User: Which surface of the target does this nanobody cover? The target is the NFACT RNA-binding domain-containing protein from Catovirus CTV1, possibly just one domain of it.

Target: MKKYTIEQTETTYEIFCGQNAQENWDIISDSEQNDIWFHLEDNPSPHVVLKTQGKKMCNIDKKIIYYCACVCKENSKFAKMNTVKMIYTEIKNVTKGEEVGSVHTKKVKKMKV

Starting nanobody: QVQLQESGGGLVQAGGSLRLSCAASGTTLAHMISGWYRQAPGKERELVASIITATLRLYADSVKGRFTISRDNAKNTVYLQMNSLKPEDTAVYYCAVRDFLSLTDPKVQPYWGQGTQVTVSS

Predicted structure:
């Protein structure tokens, strides 16, 4: 499991990136409702979670959100593609699916990176 | 045209220090995300450290507390100070920069340097 620390003035954020299907589920299990989940749209990818320390998405610097999407792409098999579609949402909108590492999501937001 | 020139790599004994530099031309780093990546033989390239903005820095857990990323905007250069080096830090280190201001532009891609070798002997 890859872990990163973002330092912003008086606040520290943690980013977790799963390296296999079980770790992708473990990250979700260890997350809080307002943490932000990232994944490639329509392609296999690691699951990335930004730990927000209870802050809602609207109170997170958009540059941090964009960079987490870049981390997700860079750790995927699609890292060298010019542009990939990303989805992201708060963990409260993510539930584990039937297969290890799979999820069901709702209220996803989209971006390209 | 953006060009990135890495320097400062070399051979060092475990516990030693190196400072990597990445000088940029064709862009102004003050408006860019600047990062250092590394790739060891037989491994995937991995993110080591990044300056996202003047107030946002990222470190991989494996280097936190040992490595420090910094940027000198007047020299248009990003640095990686590497202290307490370990044999597992042996890799080719790459500088990468990308424009963060074009968040919705699907053609925003990183620029990469050619890399500099760091070898840490035990």
């Amino acid at each position: 499991m890859k872990k990163y620390t973002i330092e912003q003035t008086e606040t520290t954020y943690e980013i977790f990136c799963g390296q296999n299907a079980q770790e992708n589920w473990d990250i979700i299990s260890d997350s809080e409702q307002n943490d932000i989940w990232f994944h490639l749209e329509d392609n296999p990818s690691p699951h990335v979670v930004l730990k927000t320390q209870g802050k809602k998405m609207c109170n997170i610097d958009k540059k941090i959100i964009y960079y987490c999407a870049c981390v997700c792409k860079e750790n995927s098999k699609f890292a060298k593609m010019n542009t990939v579609k990303m989805i992201y949402t708060e963990i409260k909108n993510v539930t584990k699916g039937e297969e290890v590492g799979s999820v069901h999501t709702k209220k996803v937001k989209k971006m390209k990176v | 045209q953006v060009q990135l020139q890495e320097s400062g790599g070399g051979l060092v004994q475990a516990g030693g220090s190196l400072r990597l530099s990445c000088a940029a031309s064709g862009t102004t780093l003050a408006h860019m995300i600047s990062g250092w990546y590394r790739q060891a033989p037989g491994k995937e390239r991995e993110l080591v450290a990044s300056i996202i903005t003047a107030t946002l820095r990222l470190y991989a857990d494996s280097v936190k507390g040992r490595f420090t990323i910094s940027r000198d905007n007047a020299k248009n250069t990003v640095y990686l100070q590497m202290n307490s080096l370990k044999p597992e830090d042996t890799a080719v280190y790459y500088c990468a920069v990308r424009d963060f201001l074009s968040l919705t532009d699907p053609k925003v891609q990183p620029y990469w340097g050619q890399g500099t070798q760091v070898t840490v002997s035990s």

Expert: It covers the target's strand from K3 to Q8, the helical face bearing K63, Y66, Y67 and E74, and the loop holding N82 and T83. Numbering runs sequentially along each chain, without an antibody scheme. All structures and binding effects here are computed, and none has been tested experimentally.

User: The first trial changes binder L to E at position 56 (CDR2) and L to V at 103 (CDR3). L56 lies against target Q8 and I64, and L103 against Y66. What happens?

Expert: Predicted binding is far weaker, and no reliable pose emerges. Adding charge at one hydrophobic contact while shortening another may be costly. The starting design stays.

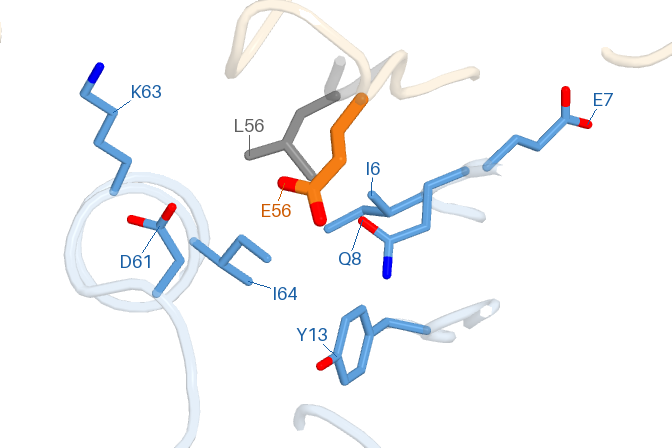
L to E at 56 near target Q8 and I64, with the old side chain gray, the new orange and target residues blue. Here and below, any dashes link polar atoms that lie close in one sampled model; a bond that most other predictions lack is treated as absent in the text.

User: Next come L to T at 58, which touches target Y4, I6 and Y67, and P to N at 106, which touches T83 and hydrogen-bonds to it through the backbone.

Expert: The pair is computed to be strongly unfavorable. T58 hydrogen-bonds to Y67 but loses Y4, and N106 makes no lasting contact. A polar bond probably cannot replace the lost packing.

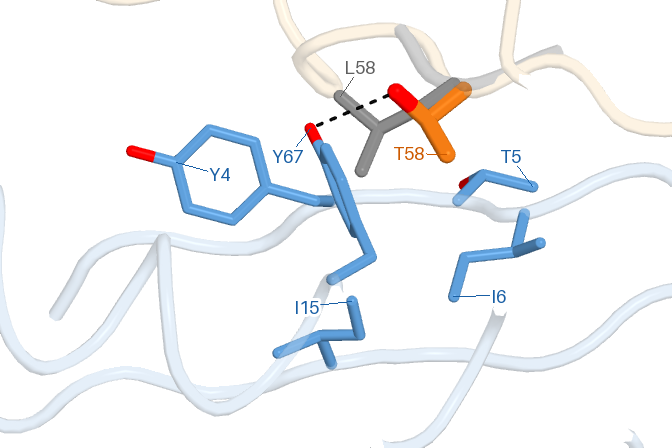
L to T at 58, with target Y4, I6 and Y67.

User: What about I to F at 52, which rests on target Y67, with L to N at 56, beside Q8 and I64?

Expert: The modelled interaction gets much weaker, with no dependable pose. Either the added bulk or the added polarity could be responsible.

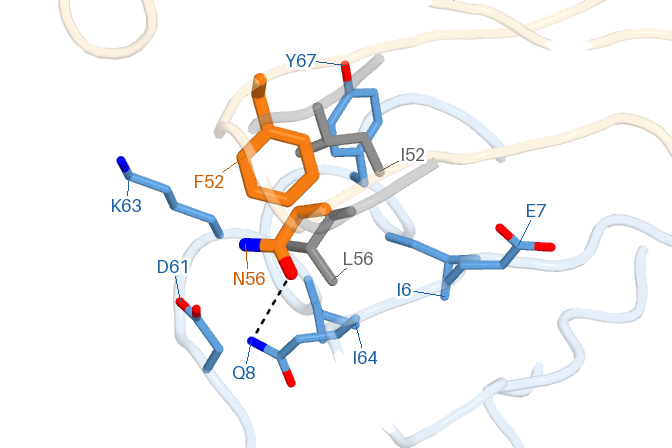
I to F at 52 and L to N at 56, near target Q8, I64 and Y67.

User: And I to F at 33 in CDR1, against target Y67, with Y to F at 59? Y59 touches E7 and pairs its backbone with T5.

Expert: That is predicted to be neutral, so neither is kept. Those contacts persist, suggesting the binder's Y59 hydroxyl is dispensable.

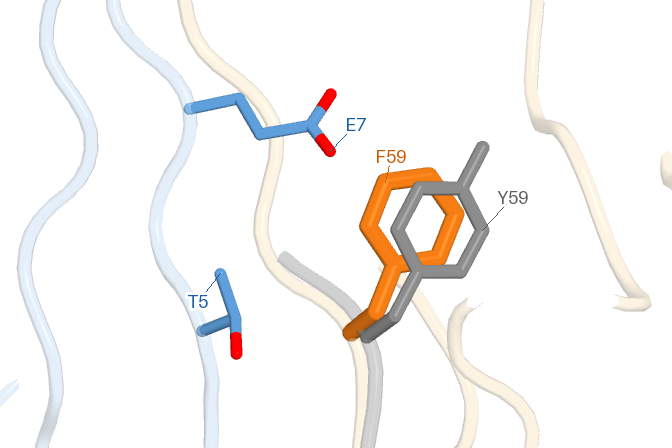
Y to F at 59, with target T5 and E7.

User: Now I to F at 52, on target Y67, comes with T to D at 55, which only grazes E7, Q8 and T9.

Expert: Predicted binding is stronger, making this the running best. F52 spreads across K63, Y66 and Y67, with a backbone hydrogen bond to Y67, while D55 pairs its backbone with T9. Binder R45 gains a salt bridge to target E74, though binder Y37 loses its hydrogen bond there. Broader aromatic packing and longer strand pairing may both help.

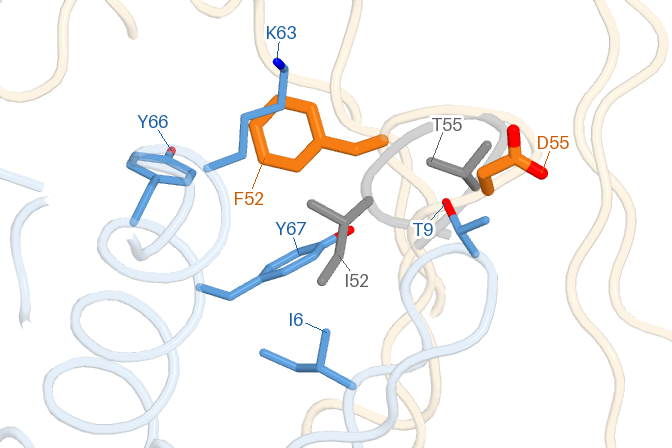
I to F at 52 and T to D at 55, with target T9, K63, Y66 and Y67.

User: From there, what about L to M at 56 and F to H at 100? L56 now touches target Q8, K63 and Y67; F100 touches K62, K63 and Y66.

Expert: The predicted effect is strongly negative. M56 keeps its neighbors and adds I64, but H100 loses steady contact. The more polar ring may suit this helix poorly, though neither mutation is isolated.

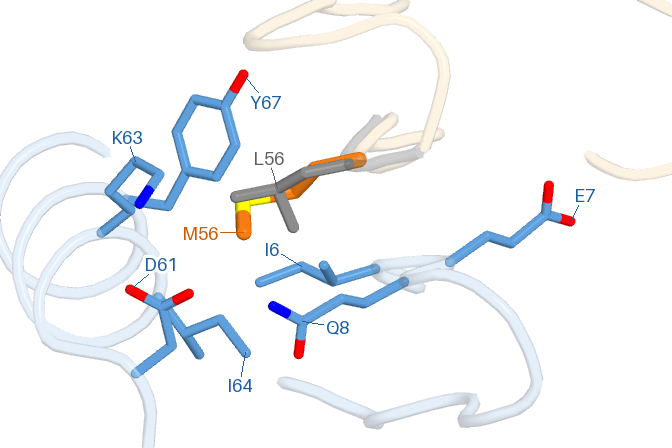
L to M at 56, near target Q8, K63, I64 and Y67.

User: Next are T to E at 104 and K to D at 107, CDR3 positions with no lasting target contact.

Expert: The modelled interaction gets stronger, and both enter the running best. D107 hydrogen-bonds to target T83 and touches V113, while E104 stays unengaged. Added negative charge may also suit this lysine-rich target, so either could contribute.

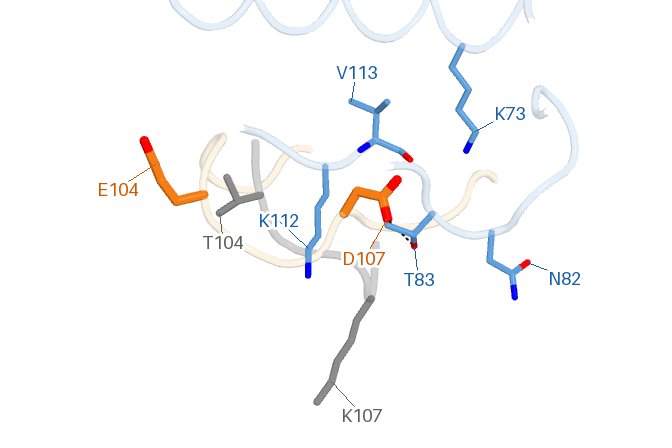
T to E at 104 and K to D at 107, with the old binder overlaid on the new pose near target T83 and V113.

User: How about R to K at 57, whose backbone pairs with target E7, and L to M at 58, against Y4, I6 and Y67?

Expert: Together they are predicted to be deleterious. K57 keeps the pairing, and M58 retains its neighbors and adds V71, so the contacts don't explain the decline.

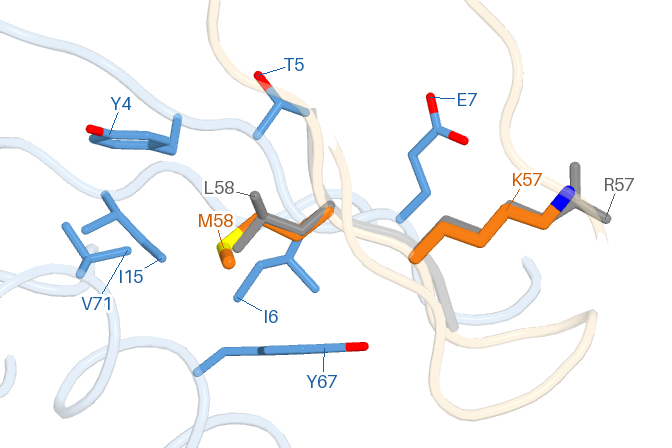
R to K at 57 and L to M at 58, near target Y4, E7, Y67 and V71.

User: Suppose R to K at 57, opposite target E7, comes with I to L at 33, which touches Y66 and Y67.

Expert: Predicted binding is essentially unchanged, and neither is kept. Both retain their contacts. Lysine seems tolerated, which points to methionine as the previous trial's likelier problem.

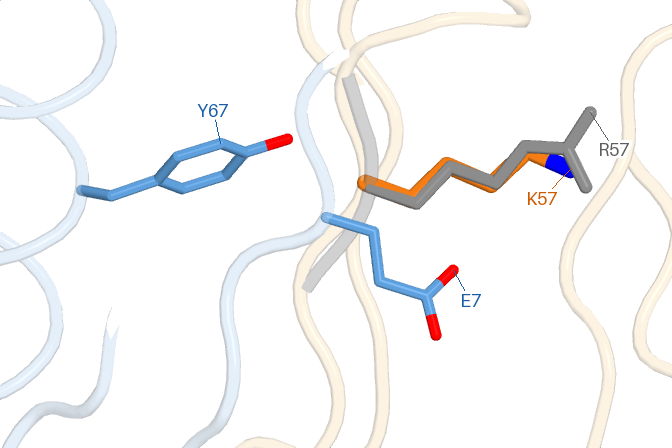
R to K at 57, with target E7 and Y67.

User: And R to K at 57, again opposite target E7, with S to T at 102, which has no regular contact?

Expert: The predicted effect is neutral, leaving the running best in place. T102 stays unengaged, and K57 keeps its E7 bond, which needs only backbone atoms.

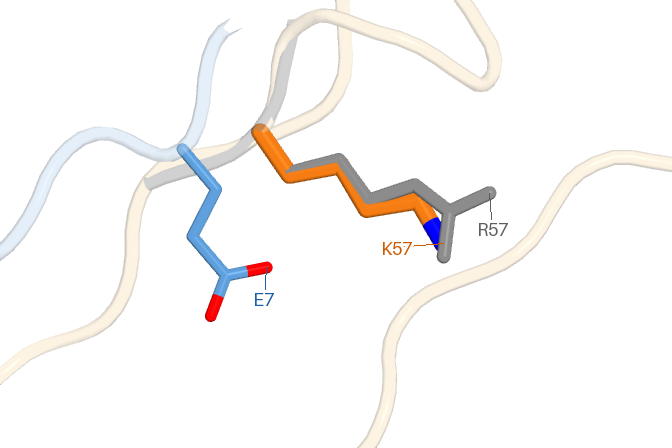
R to K at 57, with target E7.

User: What about F to Y at 52, against target K63 and Y67, plus R to F at 57, paired with E7?

Expert: This is computed to be unfavorable. Y52 keeps its backbone bond to Y67 but stops packing there. F57 keeps its pairing and leans on E7, which binder Y59 no longer touches. Lost ring packing, or lost positive charge near E7, may matter.

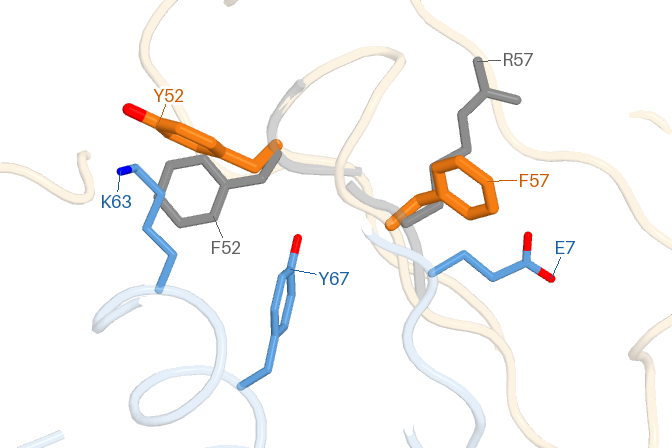
F to Y at 52 and R to F at 57, with target E7, K63 and Y67.

User: Next are L to N at 56, touching target Q8, K63 and Y67, and L to M at 58, touching Y4, I6 and Y67.

Expert: Predicted binding becomes far weaker, and the pose is uncertain. Both trials with N56 behave this way, suggesting that a small polar group cannot replace leucine's packing.

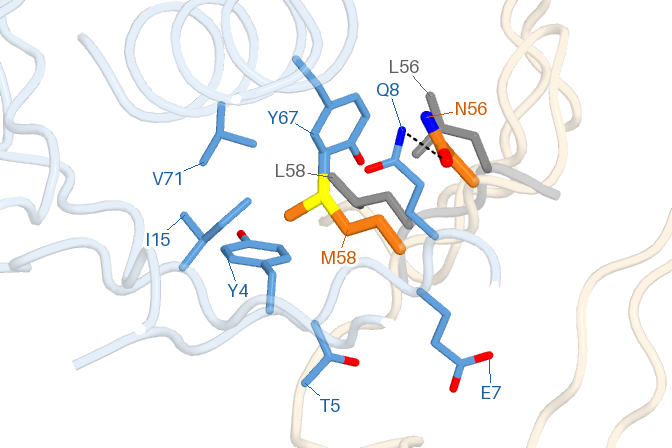
L to N at 56 and L to M at 58, near target Y4, Q8 and Y67.

User: Then L to V at 58, against target Y4, I6 and Y67, with R to I at 98, which lies on Y66 and hydrogen-bonds to it?

Expert: The modelled interaction gets much weaker. V58 no longer reaches Y4, and I98 loses the hydrogen bond and merely brushes Y66. Both side chains may be too short.

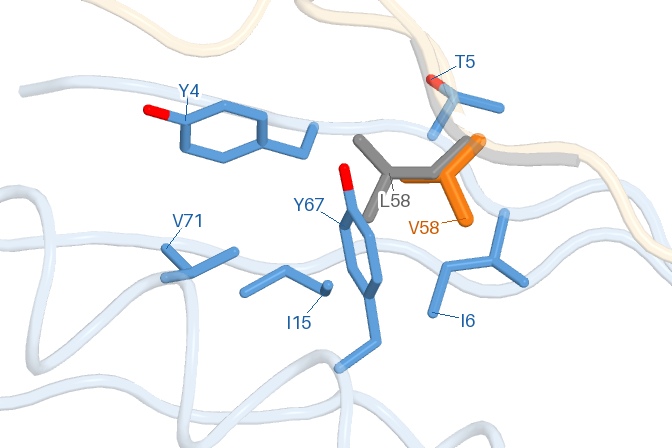
L to V at 58, with target Y4, I6 and Y67.

User: How about L to Y at 58, among target Y4, I6 and Y67, with Y to N at 59, alongside T5 and E7?

Expert: They are predicted to be highly deleterious, yielding no trustworthy pose. Tyrosine may crowd the space between strand and helix, while asparagine lacks the ring that covered E7.

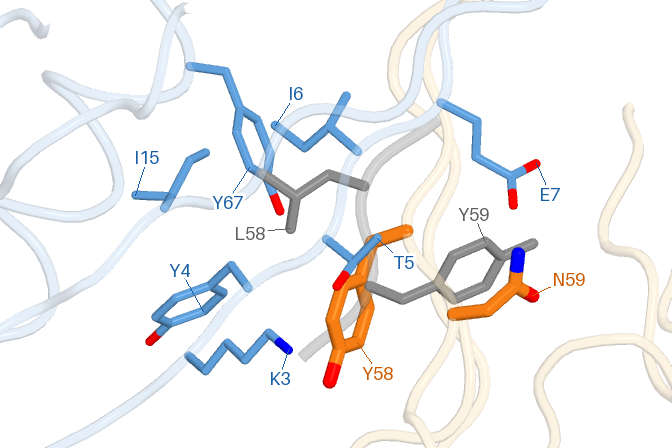
L to Y at 58 and Y to N at 59, near target Y4, T5, E7 and Y67.

User: Now take L to G at 56, against target Q8, K63 and Y67, and Q to N at 109, which hydrogen-bonds to T83 and the N82 backbone.

Expert: The predicted effect is negative. G56 only skims E7 and Q8, N109 loses steady contact, and binder D55 unpairs from target T9. Shortening both side chains probably loosens both regions.

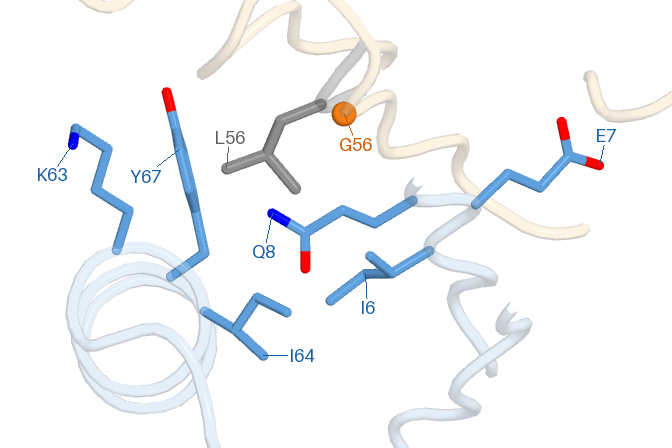
L to G at 56, near target E7, Q8, K63 and Y67.

User: What about I to Y at 33, on target Y66 and Y67, and D to S at 55, paired with T9?

Expert: Predicted binding stays about level, so neither is kept. S55 preserves the backbone pairing. Y33 adds a hydrogen bond to the target's K63 backbone, but binder F52 stops packing on Y67, perhaps cancelling the gain.

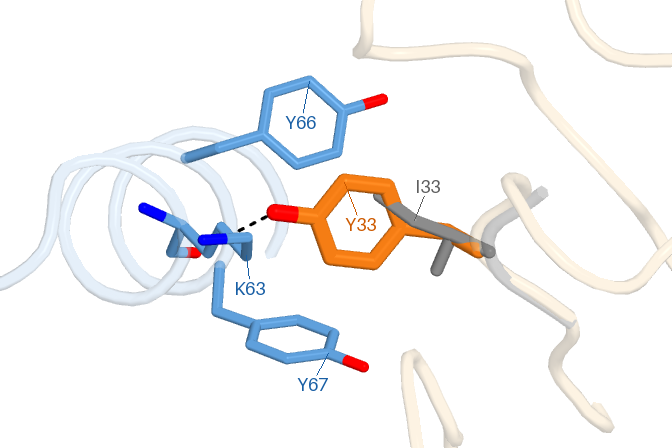
I to Y at 33, with target K63, Y66 and Y67.

User: And R to H at 57, paired with target E7, plus L to F at 58, against Y4, I6 and Y67?

Expert: The combination is computed to be very unfavorable, with no convincing pose. As with tyrosine, a ring at 58 may be too bulky, although histidine could contribute.

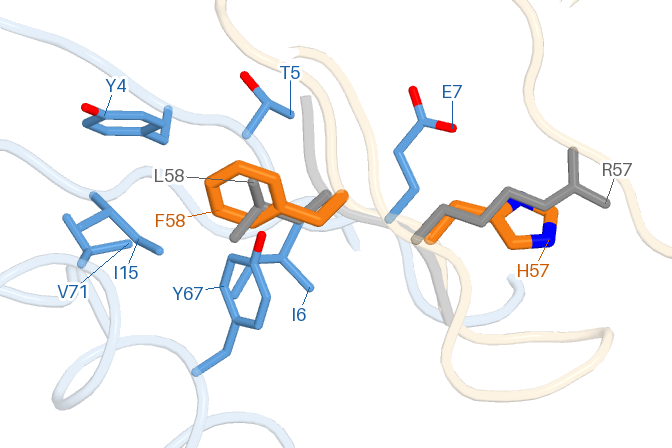
R to H at 57 and L to F at 58, near target Y4, I6, E7 and Y67.

User: Which design comes out best overall, and what does this target want?

Expert: The best carries I to F at 52, T to D at 55, T to E at 104 and K to D at 107. Its predicted binding is far stronger than the start's, with a confidently modelled interface.

Final nanobody: QVQLQESGGGLVQAGGSLRLSCAASGTTLAHMISGWYRQAPGKERELVASIFTADLRLYADSVKGRFTISRDNAKNTVYLQMNSLKPEDTAVYYCAVRDFLSLEDPDVQPYWGQGTQVTVSS

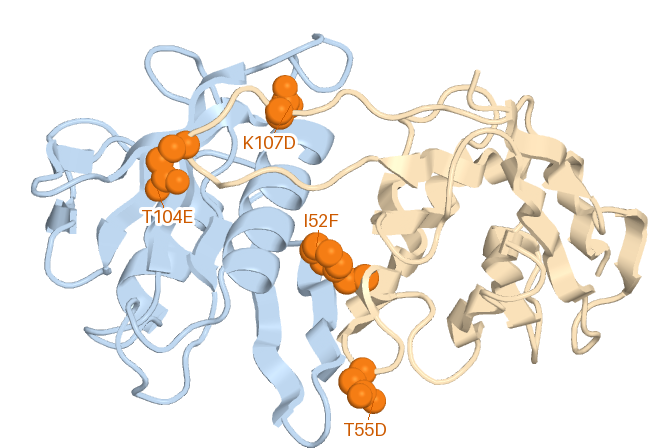
The final complex, with the target pale blue, the binder pale orange and the mutated side chains as orange spheres.

The predictions favor backbone pairing from binder positions 55, 57, 59 and 61 along the target's strand, with leucines at 56 and 58 bridging to the helix. Every trial replacing either leucine weakens predicted binding, though always alongside another mutation.

Around target Y66 and Y67, they favor binder F52, F100 and L103 for packing, and S50 and R98 for hydrogen bonds, while position 33 accepts various aliphatic or aromatic residues. Binder R45 pairs with target E74, and an acidic CDR3, with D107 and Q109 reaching target T83, also appears favorable. The changes to avoid are polar or tiny residues at 56, shorter or aromatic ones at 58, and shortened side chains at 98 and 109.